Designing a minibinder against a VOC family protein from Cyanophyceae

Target sequence: MNPFQTPGAFSWCELITSDTSAAKVFYEGVFGWRFKEGTVTGAEYSVIEVEGREIGGISPVPASSPGMKPTWGVYVTVEDLDRTLQKVEELGGTVLLPPIPIPPASRFALIQDPQGANLAVIDHGSPVG

Starting binder sequence: SEEEEKVERVLEEIFEEMAKKGFGRLAILEYLAEMFKEHGISATAPTAKQLKKLKKAFEERYQ

The predicted pose of the binder on its target:
């Protein structure tokens, strides 16, 4: 199963944290995770690897934003982001962010379920138009 | 629509600028959600003018 092409599947997970170095030490100790560091374009991003498979990422919350609580987020793949957001509202959830385009073809949105849990939603886009 | 295209372009610009400042994707989403709330911006009907104000505020805060 390819989660990036399976509507309803989790496709990625990401930790945002105030101290990425401390988090990596913690999770290496707890789960044995290995990390591949990204330094392209100056953005810090650590890819989590388990048995050679990339399973998620770790990224910083800039120090100038101390109100942002460290948290894990997950992404769910959907077929039609606009329709999905309509259903979210119909079922008592909240759209926190509208679709944001990520080149070349992905769009993200952020939703909150009726109990207050946040979830990112991604539409990998149509190959045409 | 022309307004929707402008909104998407400004959001993309903010995203790229935040990414260059070291924000991961989830951090960008969470930050923007908080800024929408703080500035009274409707998540379902933002305007390009509102988002340009957010962009300027971000640039001033994270120079």
């Amino acid at each position: 199963m390819n989660p990036f092409q399976t509507p309803g599947a989790f496709s990625w997970c990401e930790l945002i944290t105030s101290d990425t170095s401390a988090a990596k030490v913690f999770y290496e100790g707890v789960f044995g995770w290995r990390f591949k560091e990204g330094t392209v374009t100056g953005a810090e991003y650590s890819v989590i690897e388990v048995e050679g498979r990339e399973i998620g990422g770790i990224s910083p919350v800039p120090a100038s934003s101390p109100g942002m609580k460290p948290t894990w987020g997950v992404y769910v793949t959907v077929e039609d982001l606009d329709r999905t957001l309509q259903k979210v509202e119909e079922l008592g959830g909240t759209v926190l962010l509208p679709p944001i385009p990520i080149p070349p073809a992905s769009r993200f949105a952020l939703i909150q379920d009726p109990q207050g849990a946040n979830l990112a939603v991604i539409d990998h886009g149509s190959p045409v138009g | 629509s022309e307004e929707e295209e402008k909104v998407e372009r400004v959001l993309e610009e903010i995203f790229e600028e935040m990414a260059k400042k070291g924000f991961g994707r989830l951090a960008i989403l969470e930050y923007l959600a908080e800024m929408f709330k703080e500035h009274g911006i409707s998540a379902t009907a933002p305007t390009a003018k509102q988002l340009k104000k957010l962009k300027k505020a971000f640039e001033e805060r994270y120079q």

Every complex described here was a computed model, and every binding outcome was predicted from such models rather than measured.

Mutant 1. The binder's Leu11 was changed to Ala and Ala19 to Leu in the first helix, and Gly22 to Glu in the following loop. Leu11 had rested against target Ile100, while Ala19 and Gly22 had only grazed target Ala43 and Pro60, respectively. Together the swaps were expected to reduce affinity. The mutant could not be placed reliably on the target, so lost nonpolar contact at position 11 was only a possible cause. The starting design remained the parent sequence, the best so far and the basis for the next comparison.

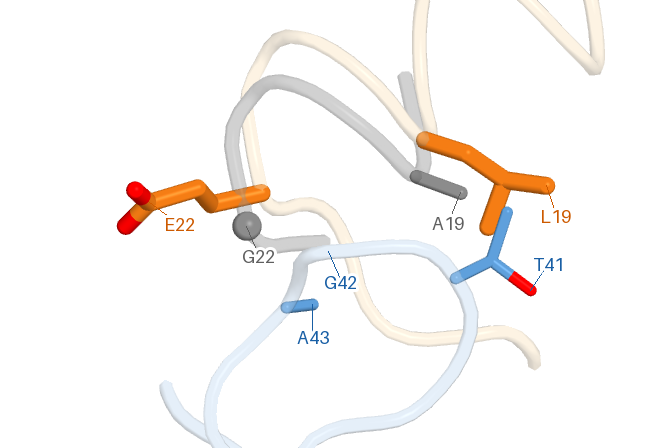
Gly22 to Glu and Ala19 to Leu, with old side chains in gray, new ones in orange, and target Thr41, Gly42 and Ala43 in blue. Only one of the repeated predictions is pictured each time, with dashes for its possible hydrogen bonds; the text goes by what most predictions agree on, which may be fewer bonds.

Mutant 2. In the binder's second helix, Glu30 to Met replaced a residue that had hydrogen-bonded to target Asn118. This swap was expected to enhance affinity greatly. Met30 gave up the bond and lay against target Ile16 and Thr71. Binder Ala27 moved from target Ile16 to Pro62, while binder Phe15 and Arg25 gained contact with target Pro103 and Ile102, respectively. A flexible, uncharged side chain probably suited this largely nonpolar patch better than a carboxylate, which is costly to remove from water. Met30 entered the parent sequence.

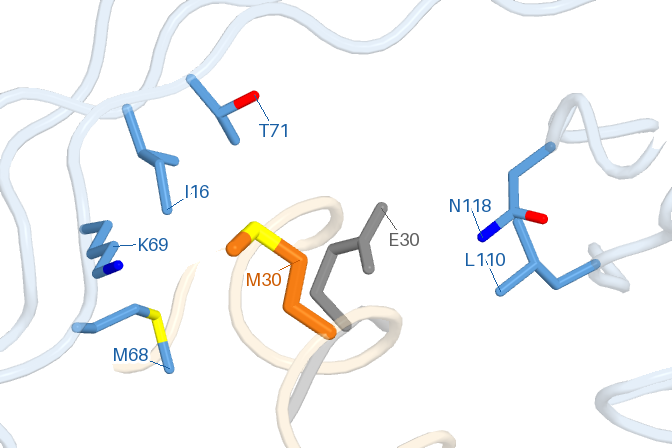
Glu30 to Met, with target Ile16, Met68, Thr71 and Asn118.

Mutant 3. Leu29 to Val and Ala33 to Thr in the second helix were combined with Ala43 to Glu in a binder loop. All three old residues had touched target Leu97, with Leu29 also reaching Tyr75 and Phe108, and Ala43 reaching Val95 and Leu96. A large reduction in affinity was expected, and the parent sequence stood. No dependable binding geometry emerged. Beta-branched residues may have strained the helix, or the new charge may have been unwelcome beside a hydrophobic strand.

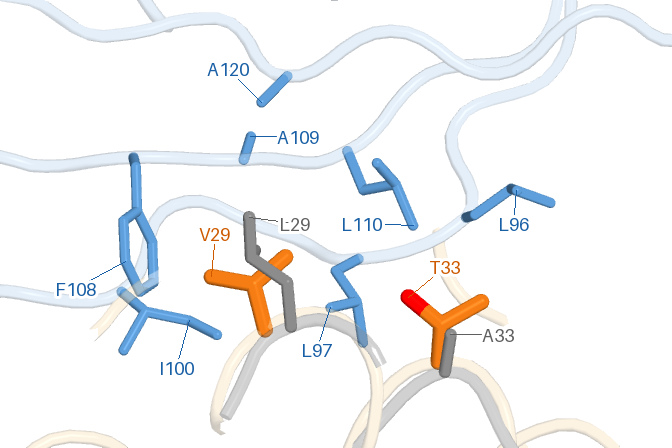
Leu29 to Val and Ala33 to Thr, laid onto the parent's pose, with target Leu96, Leu97 and Phe108.

Mutant 4. The first helix received Glu8 to Met and Leu11 to Met, at positions that had met target Pro101 and Ile100, respectively. The pair was expected to reduce affinity sharply and was dropped. Both methionines kept those partners, although binder Phe15 lost touch with target Pro103. So small a change in contacts did not explain the size of the setback.

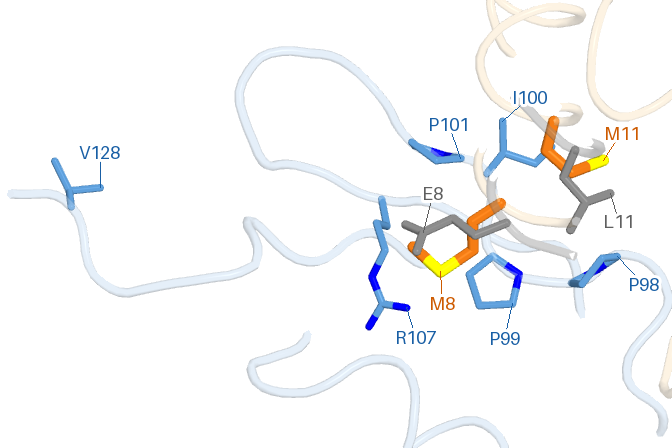
Leu11 to Met and Glu8 to Met, with target Ile100, Pro101 and Arg107.

Mutant 5. Phe15 to Tyr was paired with Glu16 to Asp in the first helix. Phe15 had nestled among target Ile100, Ile102, Pro103 and Phe108, whereas Glu16 had made no lasting contact. Affinity was expected to stay about the same, and the parent sequence was retained. Tyr15 kept all those neighbors except Pro103, and Asp16 found no steady partner. The conserved aromatic ring probably did much the same job as before.

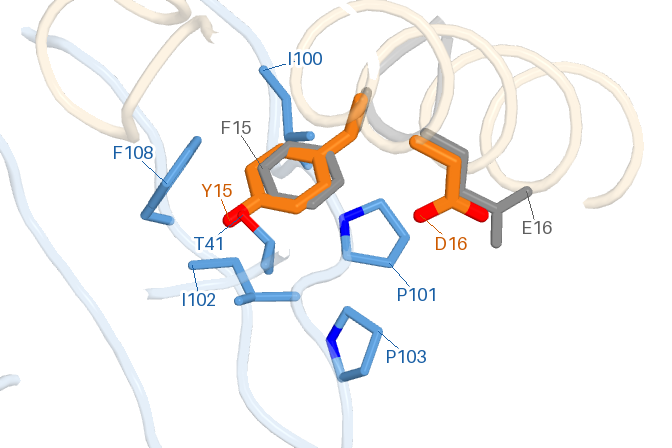
Phe15 to Tyr and Glu16 to Asp, with target Ile100, Ile102, Pro103 and Phe108.

Mutant 6. Leu26 to Trp altered a second-helix residue that had touched target Glu14, Ile16 and Gly73 and formed a backbone hydrogen bond to Glu14. Little change in affinity was expected, so the parent sequence stayed as it was. Trp26 preserved these interactions and also reached target Tyr75, Leu110 and Ala120. Gains elsewhere included a salt bridge from binder Glu8 to target Arg107, but binder Phe15 and Arg25 both lost target Ile102, and Phe15 also lost Pro103. The gains and losses may have cancelled.

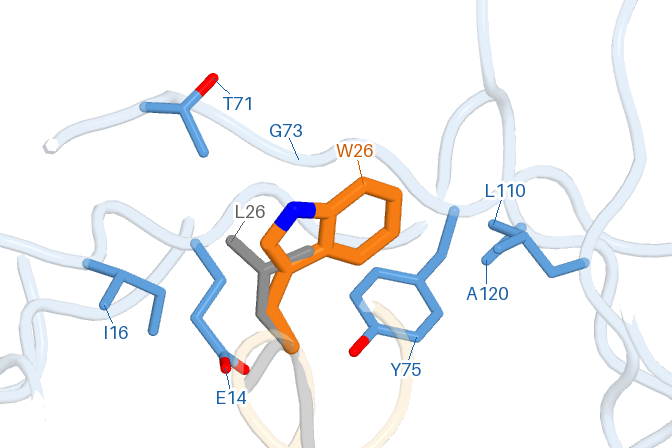
Leu26 to Trp, with target Glu14, Ile16, Tyr75, Leu110 and Ala120.

Mutant 7. The swaps were Leu32 to Pro in the second helix and Pro46 to Asp in a loop. Leu32 had leaned on target Leu97, and Pro46 had brushed target Pro98. The mutant was expected to reduce affinity severely and was discarded. Its position on the target was uncertain. Proline lacks the amide hydrogen that a helix needs, making a disturbed helix plausible, although the loop swap could have contributed.

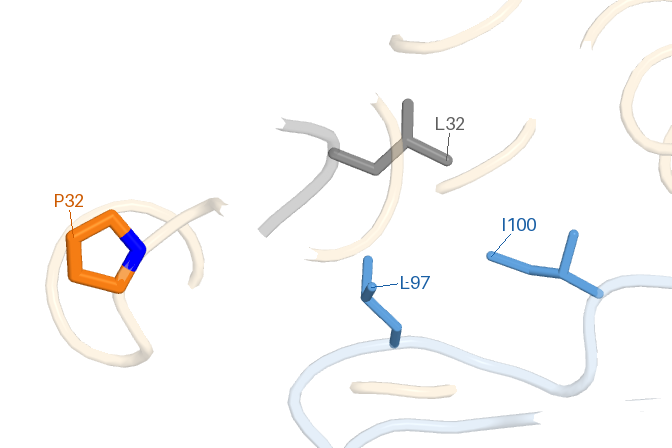
Leu32 to Pro, laid onto the parent's pose, with target Leu97 and Ile100.

Mutant 8. Phe23 to Tyr, in the loop before the second helix, accompanied Leu29 to Lys. Phe23 had contacted target Pro62 and Ser65, and Leu29 had sat among target Tyr75, Leu97 and Phe108. Affinity was expected to fall steeply, and neither swap was kept. The model offered no trustworthy contacts, but burying a lysine charge among aromatic and aliphatic side chains was a likely liability.

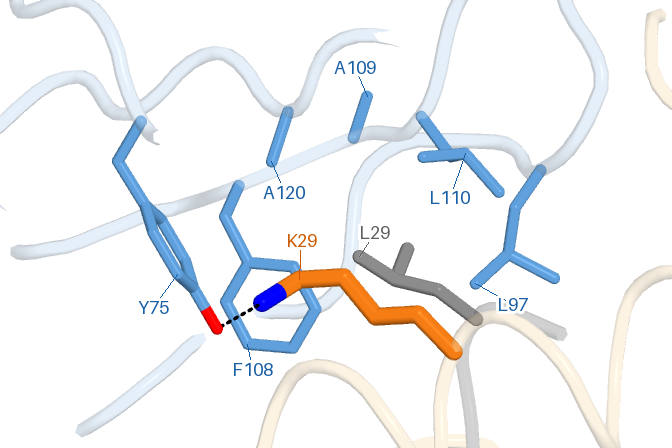
Leu29 to Lys, with target Tyr75, Leu97 and Phe108.

Mutant 9. Phe15 to Tyr was combined with Tyr62 to Asn, near the binder's C terminus. Phe15 had touched target Ile100, Ile102, Pro103 and Phe108, and Tyr62 had lain against target Ser64 and Ser65. These swaps were expected to enhance affinity, and both joined the parent sequence. Tyr15 held all the old contacts, while Asn62 left Ser65 and hydrogen-bonded to Ser64. A small amide may have suited this polar target loop better than a bulky ring, though neither swap was tested alone.

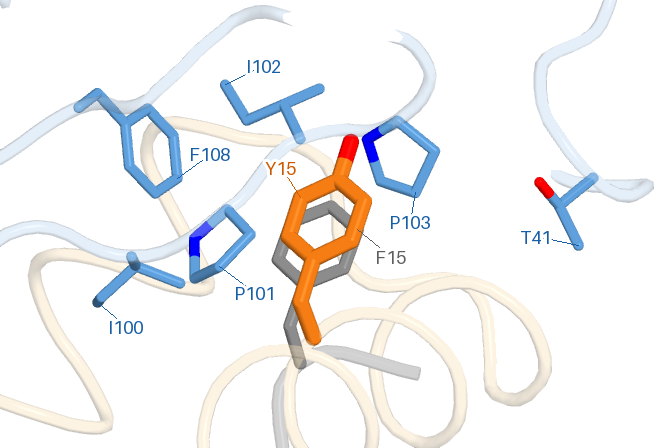
Phe15 to Tyr, with target Ile100, Ile102, Pro103 and Phe108.

Mutant 10. Tyr31 to Phe and Phe36 to Ser changed two aromatic residues of the second helix. Tyr31 had touched target Met68, and Phe36 had covered target Leu97 and Pro98. Much lower affinity was expected, leaving the parent sequence unchanged. No reliable complex was obtained. Serine probably could not replace the broad nonpolar face of Phe36, although losing the Tyr31 hydroxyl may also have mattered.

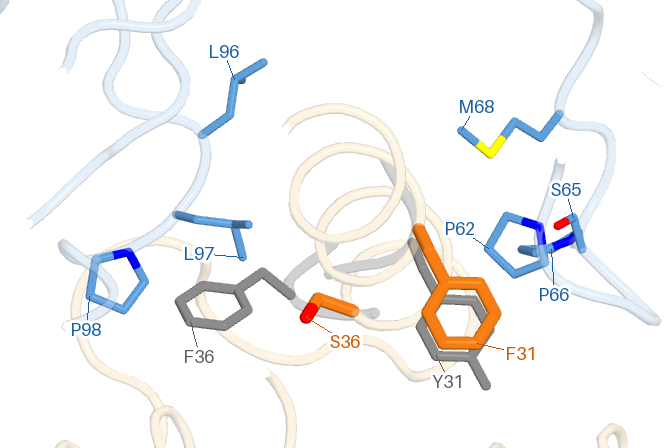
Tyr31 to Phe and Phe36 to Ser, with target Met68, Leu97 and Pro98.

Mutant 11. The first helix took Leu11 to Trp and Glu12 to Tyr. Leu11 had met target Ile100, and Glu12 had lain along target Pro101 and Pro103. The combination was expected to reduce affinity greatly and was set aside. The binding geometry was left unresolved, but two large rings may have crowded the helix where it met this proline-rich stretch.

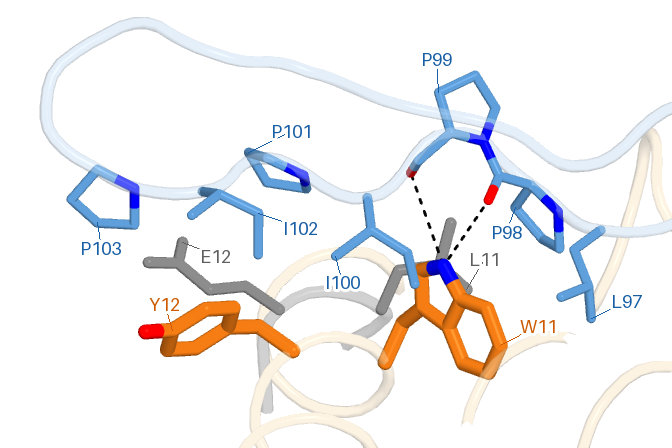
Leu11 to Trp and Glu12 to Tyr, with target Ile100, Pro101 and Pro103.

Mutant 12. Arg25 to Ala was made early in the second helix, where the arginine had rested against target Ile102 and Phe108. On its own, this swap was expected to reduce affinity sharply, so Arg25 stayed. Ala25 reached only Phe108, and binder Ala27, Leu29 and Ala43 lost contact with target Met68, Tyr75 and Leu97, respectively. The long side chain probably supplied packing that helped seat the whole binder. Its salt bridge to target Glu14 in the starting design was not evident in this parent, so charge was a less certain explanation.

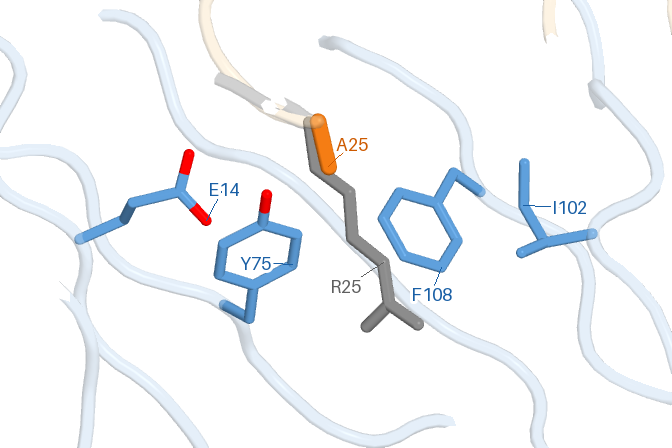
Arg25 to Ala, with target Glu14, Tyr75, Ile102 and Phe108.

Mutant 13. Leu11 to Tyr came with Leu26 to Arg. Leu11 had touched target Ile100, while Leu26 had contacted target Glu14, Ile16 and Gly73, with backbone hydrogen bonds to Glu14 and Tyr75. The expected result was a large loss of affinity, and the parent sequence stood. The mutant could not be positioned with confidence. Despite the nearby Glu14, the mostly nonpolar pocket may have disfavored arginine, and extra bulk at position 11 may have added to the cost.

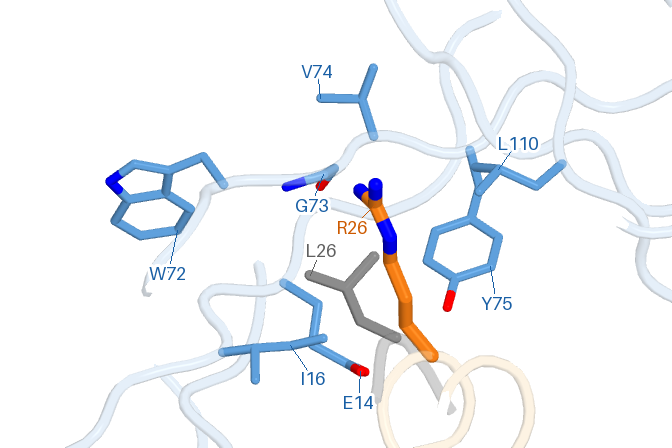
Leu26 to Arg, with target Glu14, Ile16, Gly73 and Tyr75.

Mutant 14. Leu11 to Gly and Glu12 to Pro replaced the first-helix neighbors that had faced target Ile100, Pro101 and Pro103. They were expected to reduce affinity severely and were not adopted. Gly11 scarcely reached Ile100, Pro12 kept only Pro101, and the binder shifted. Its Met18, Phe23 and Gly24 made new contacts around target Ser59 to Pro62, while its Glu8 lost target Pro101 and its Tyr15 lost target Pro103 and Phe108. Glycine and proline both destabilize helices, which may have unseated this one.

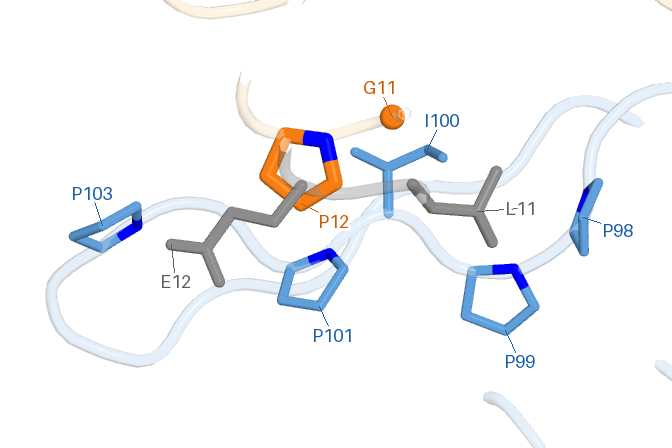
Glu12 to Pro and Leu11 to Gly, with target Ile100, Pro101 and Pro103.

Mutant 15. The binder received Leu26 to Glu, Leu32 to Val and Ala43 to Tyr. Leu26 had occupied the pocket by target Glu14, Ile16 and Gly73, Leu32 had touched target Leu97, and Ala43 had fitted against target Val95, Leu96 and Leu97. Greatly reduced affinity was expected, and all three swaps were dropped. No convincing arrangement of the complex was found. Repulsion from target Glu14, poorer packing by valine and crowding by tyrosine were all possible causes.

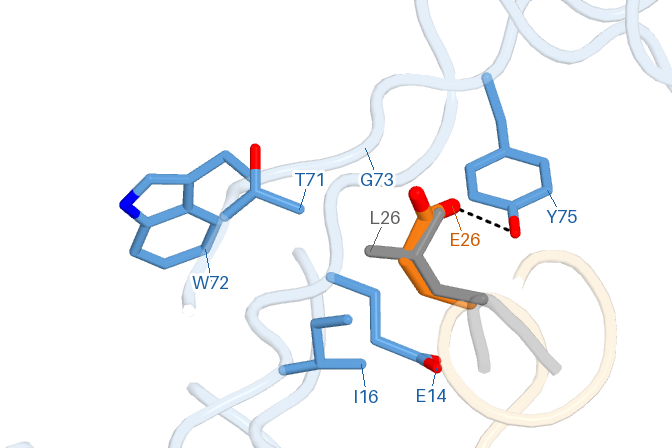
Leu26 to Glu, with target Glu14, Ile16, Gly73 and Tyr75.

Mutant 16. Phe23 to Val was paired with Leu29 to Ile. Phe23 had touched target Pro62, and Leu29 had met target Tyr75, Leu97 and Phe108. The pair was expected to reduce affinity steeply, so the parent sequence was retained. Both new residues kept those partners, and Ile29 added target Leu110. Other contacts appeared, including a salt bridge from binder Glu8 to target Arg107, but binder Tyr15, Ala27 and Met30 lost target Pro103, Met68 and Thr71, respectively. This mixed picture gave no clear explanation, though side-chain shape may have mattered.

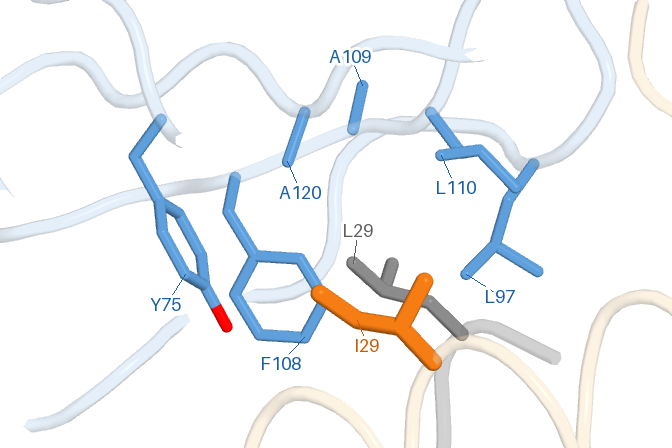
Leu29 to Ile, with target Tyr75, Leu97, Phe108 and Leu110.

Mutant 17. Tyr31 to Arg and Asn62 to Ser changed two residues facing one target loop, where Tyr31 had touched Met68 and Asn62 had hydrogen-bonded to Ser64. The swaps were expected to reduce affinity and were not kept. Arg31 only skimmed target Ser65 and Met68, and Ser62 made no persistent contact. A looser hold on this loop was the likely reason.

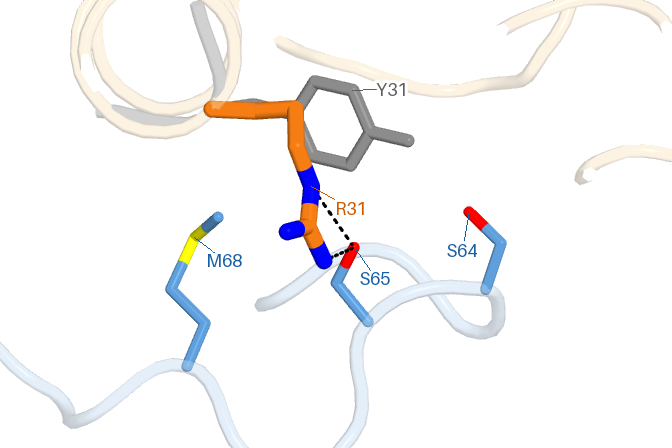
Tyr31 to Arg, with target Ser64, Ser65 and Met68.

Mutant 18. Glu17 to Leu in the first helix was combined with Leu26 to Trp and Ala33 to Leu in the second. Glu17 had lacked a steady partner, Leu26 had touched target Glu14, Ile16 and Gly73, and Ala33 had met target Leu97. Enhanced affinity was expected, and all three swaps were carried forward. Trp26 kept the old contacts, including backbone hydrogen bonds to target Glu14 and Tyr75, and added packing against Tyr75, Leu110 and Ala120. Leu33 touched target Leu96 instead of Leu97, Leu17 remained unengaged, and binder Leu29 and Met30 lost target Tyr75 and Thr71, respectively. Fuller hydrophobic packing may have helped, but Trp26 alone had been neutral in mutant 6, so the gain could not be assigned to one swap.

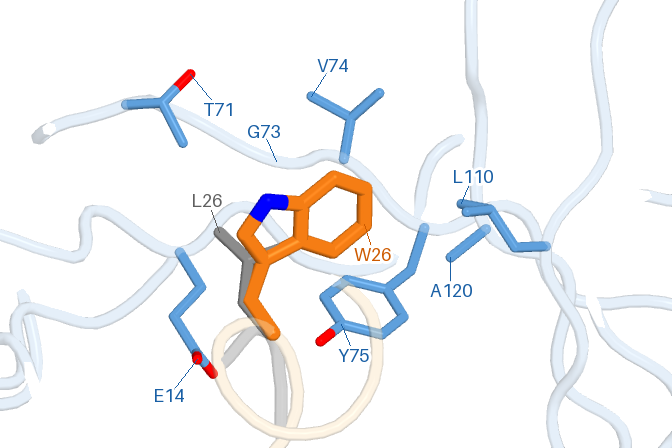
Leu26 to Trp, with target Glu14, Gly73, Tyr75, Leu110 and Ala120.

Mutant 18 was the best design overall, with a confidently modelled interface and a predicted affinity far above that of the start. It carried Phe15 to Tyr, Glu17 to Leu, Leu26 to Trp, Glu30 to Met, Ala33 to Leu and Tyr62 to Asn.

Final binder sequence: SEEEEKVERVLEEIYELMAKKGFGRWAILMYLLEMFKEHGISATAPTAKQLKKLKKAFEERNQ

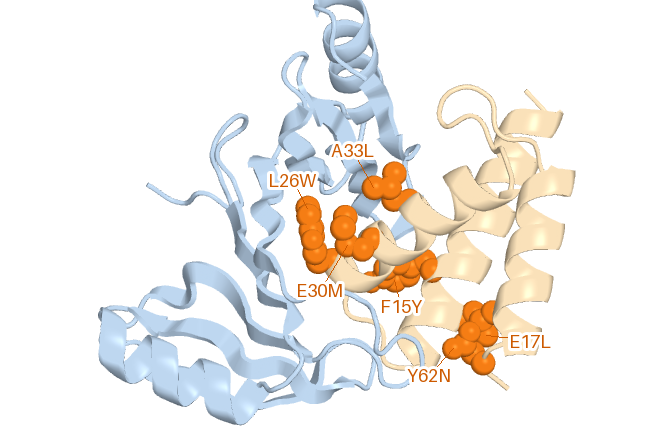
The final complex, with the target in pale blue, the binder in pale orange and side chains that differ from the start as orange spheres.

The predictions favored a binder whose second helix presented a broad nonpolar face to the target's strands. The clearest single gain came from Met in place of Glu at binder position 30. Position 26 accepted Leu or Trp, with its backbone bonded to target Glu14, while binder Leu29, Leu32, Ala or Leu at 33, Phe36 and the small Ala43 covered the target from Val95 to Pro98. Around target Ile102 and Phe108, the models favored the long Arg25 and an aromatic ring at position 15. At the edge, they favored keeping binder Phe23 and Tyr31, with Asn62 as a hydrogen-bonding partner for target Ser64.

The predictions disfavored trimming Arg25 to Ala. They also went against mutants with charges at binder positions 26, 29, 31 or 43, Pro or Gly within the helices, beta-branched residues at 29, Ser at 36, or any tested replacement of Leu11, although each of these lessons rested on swaps made in combination.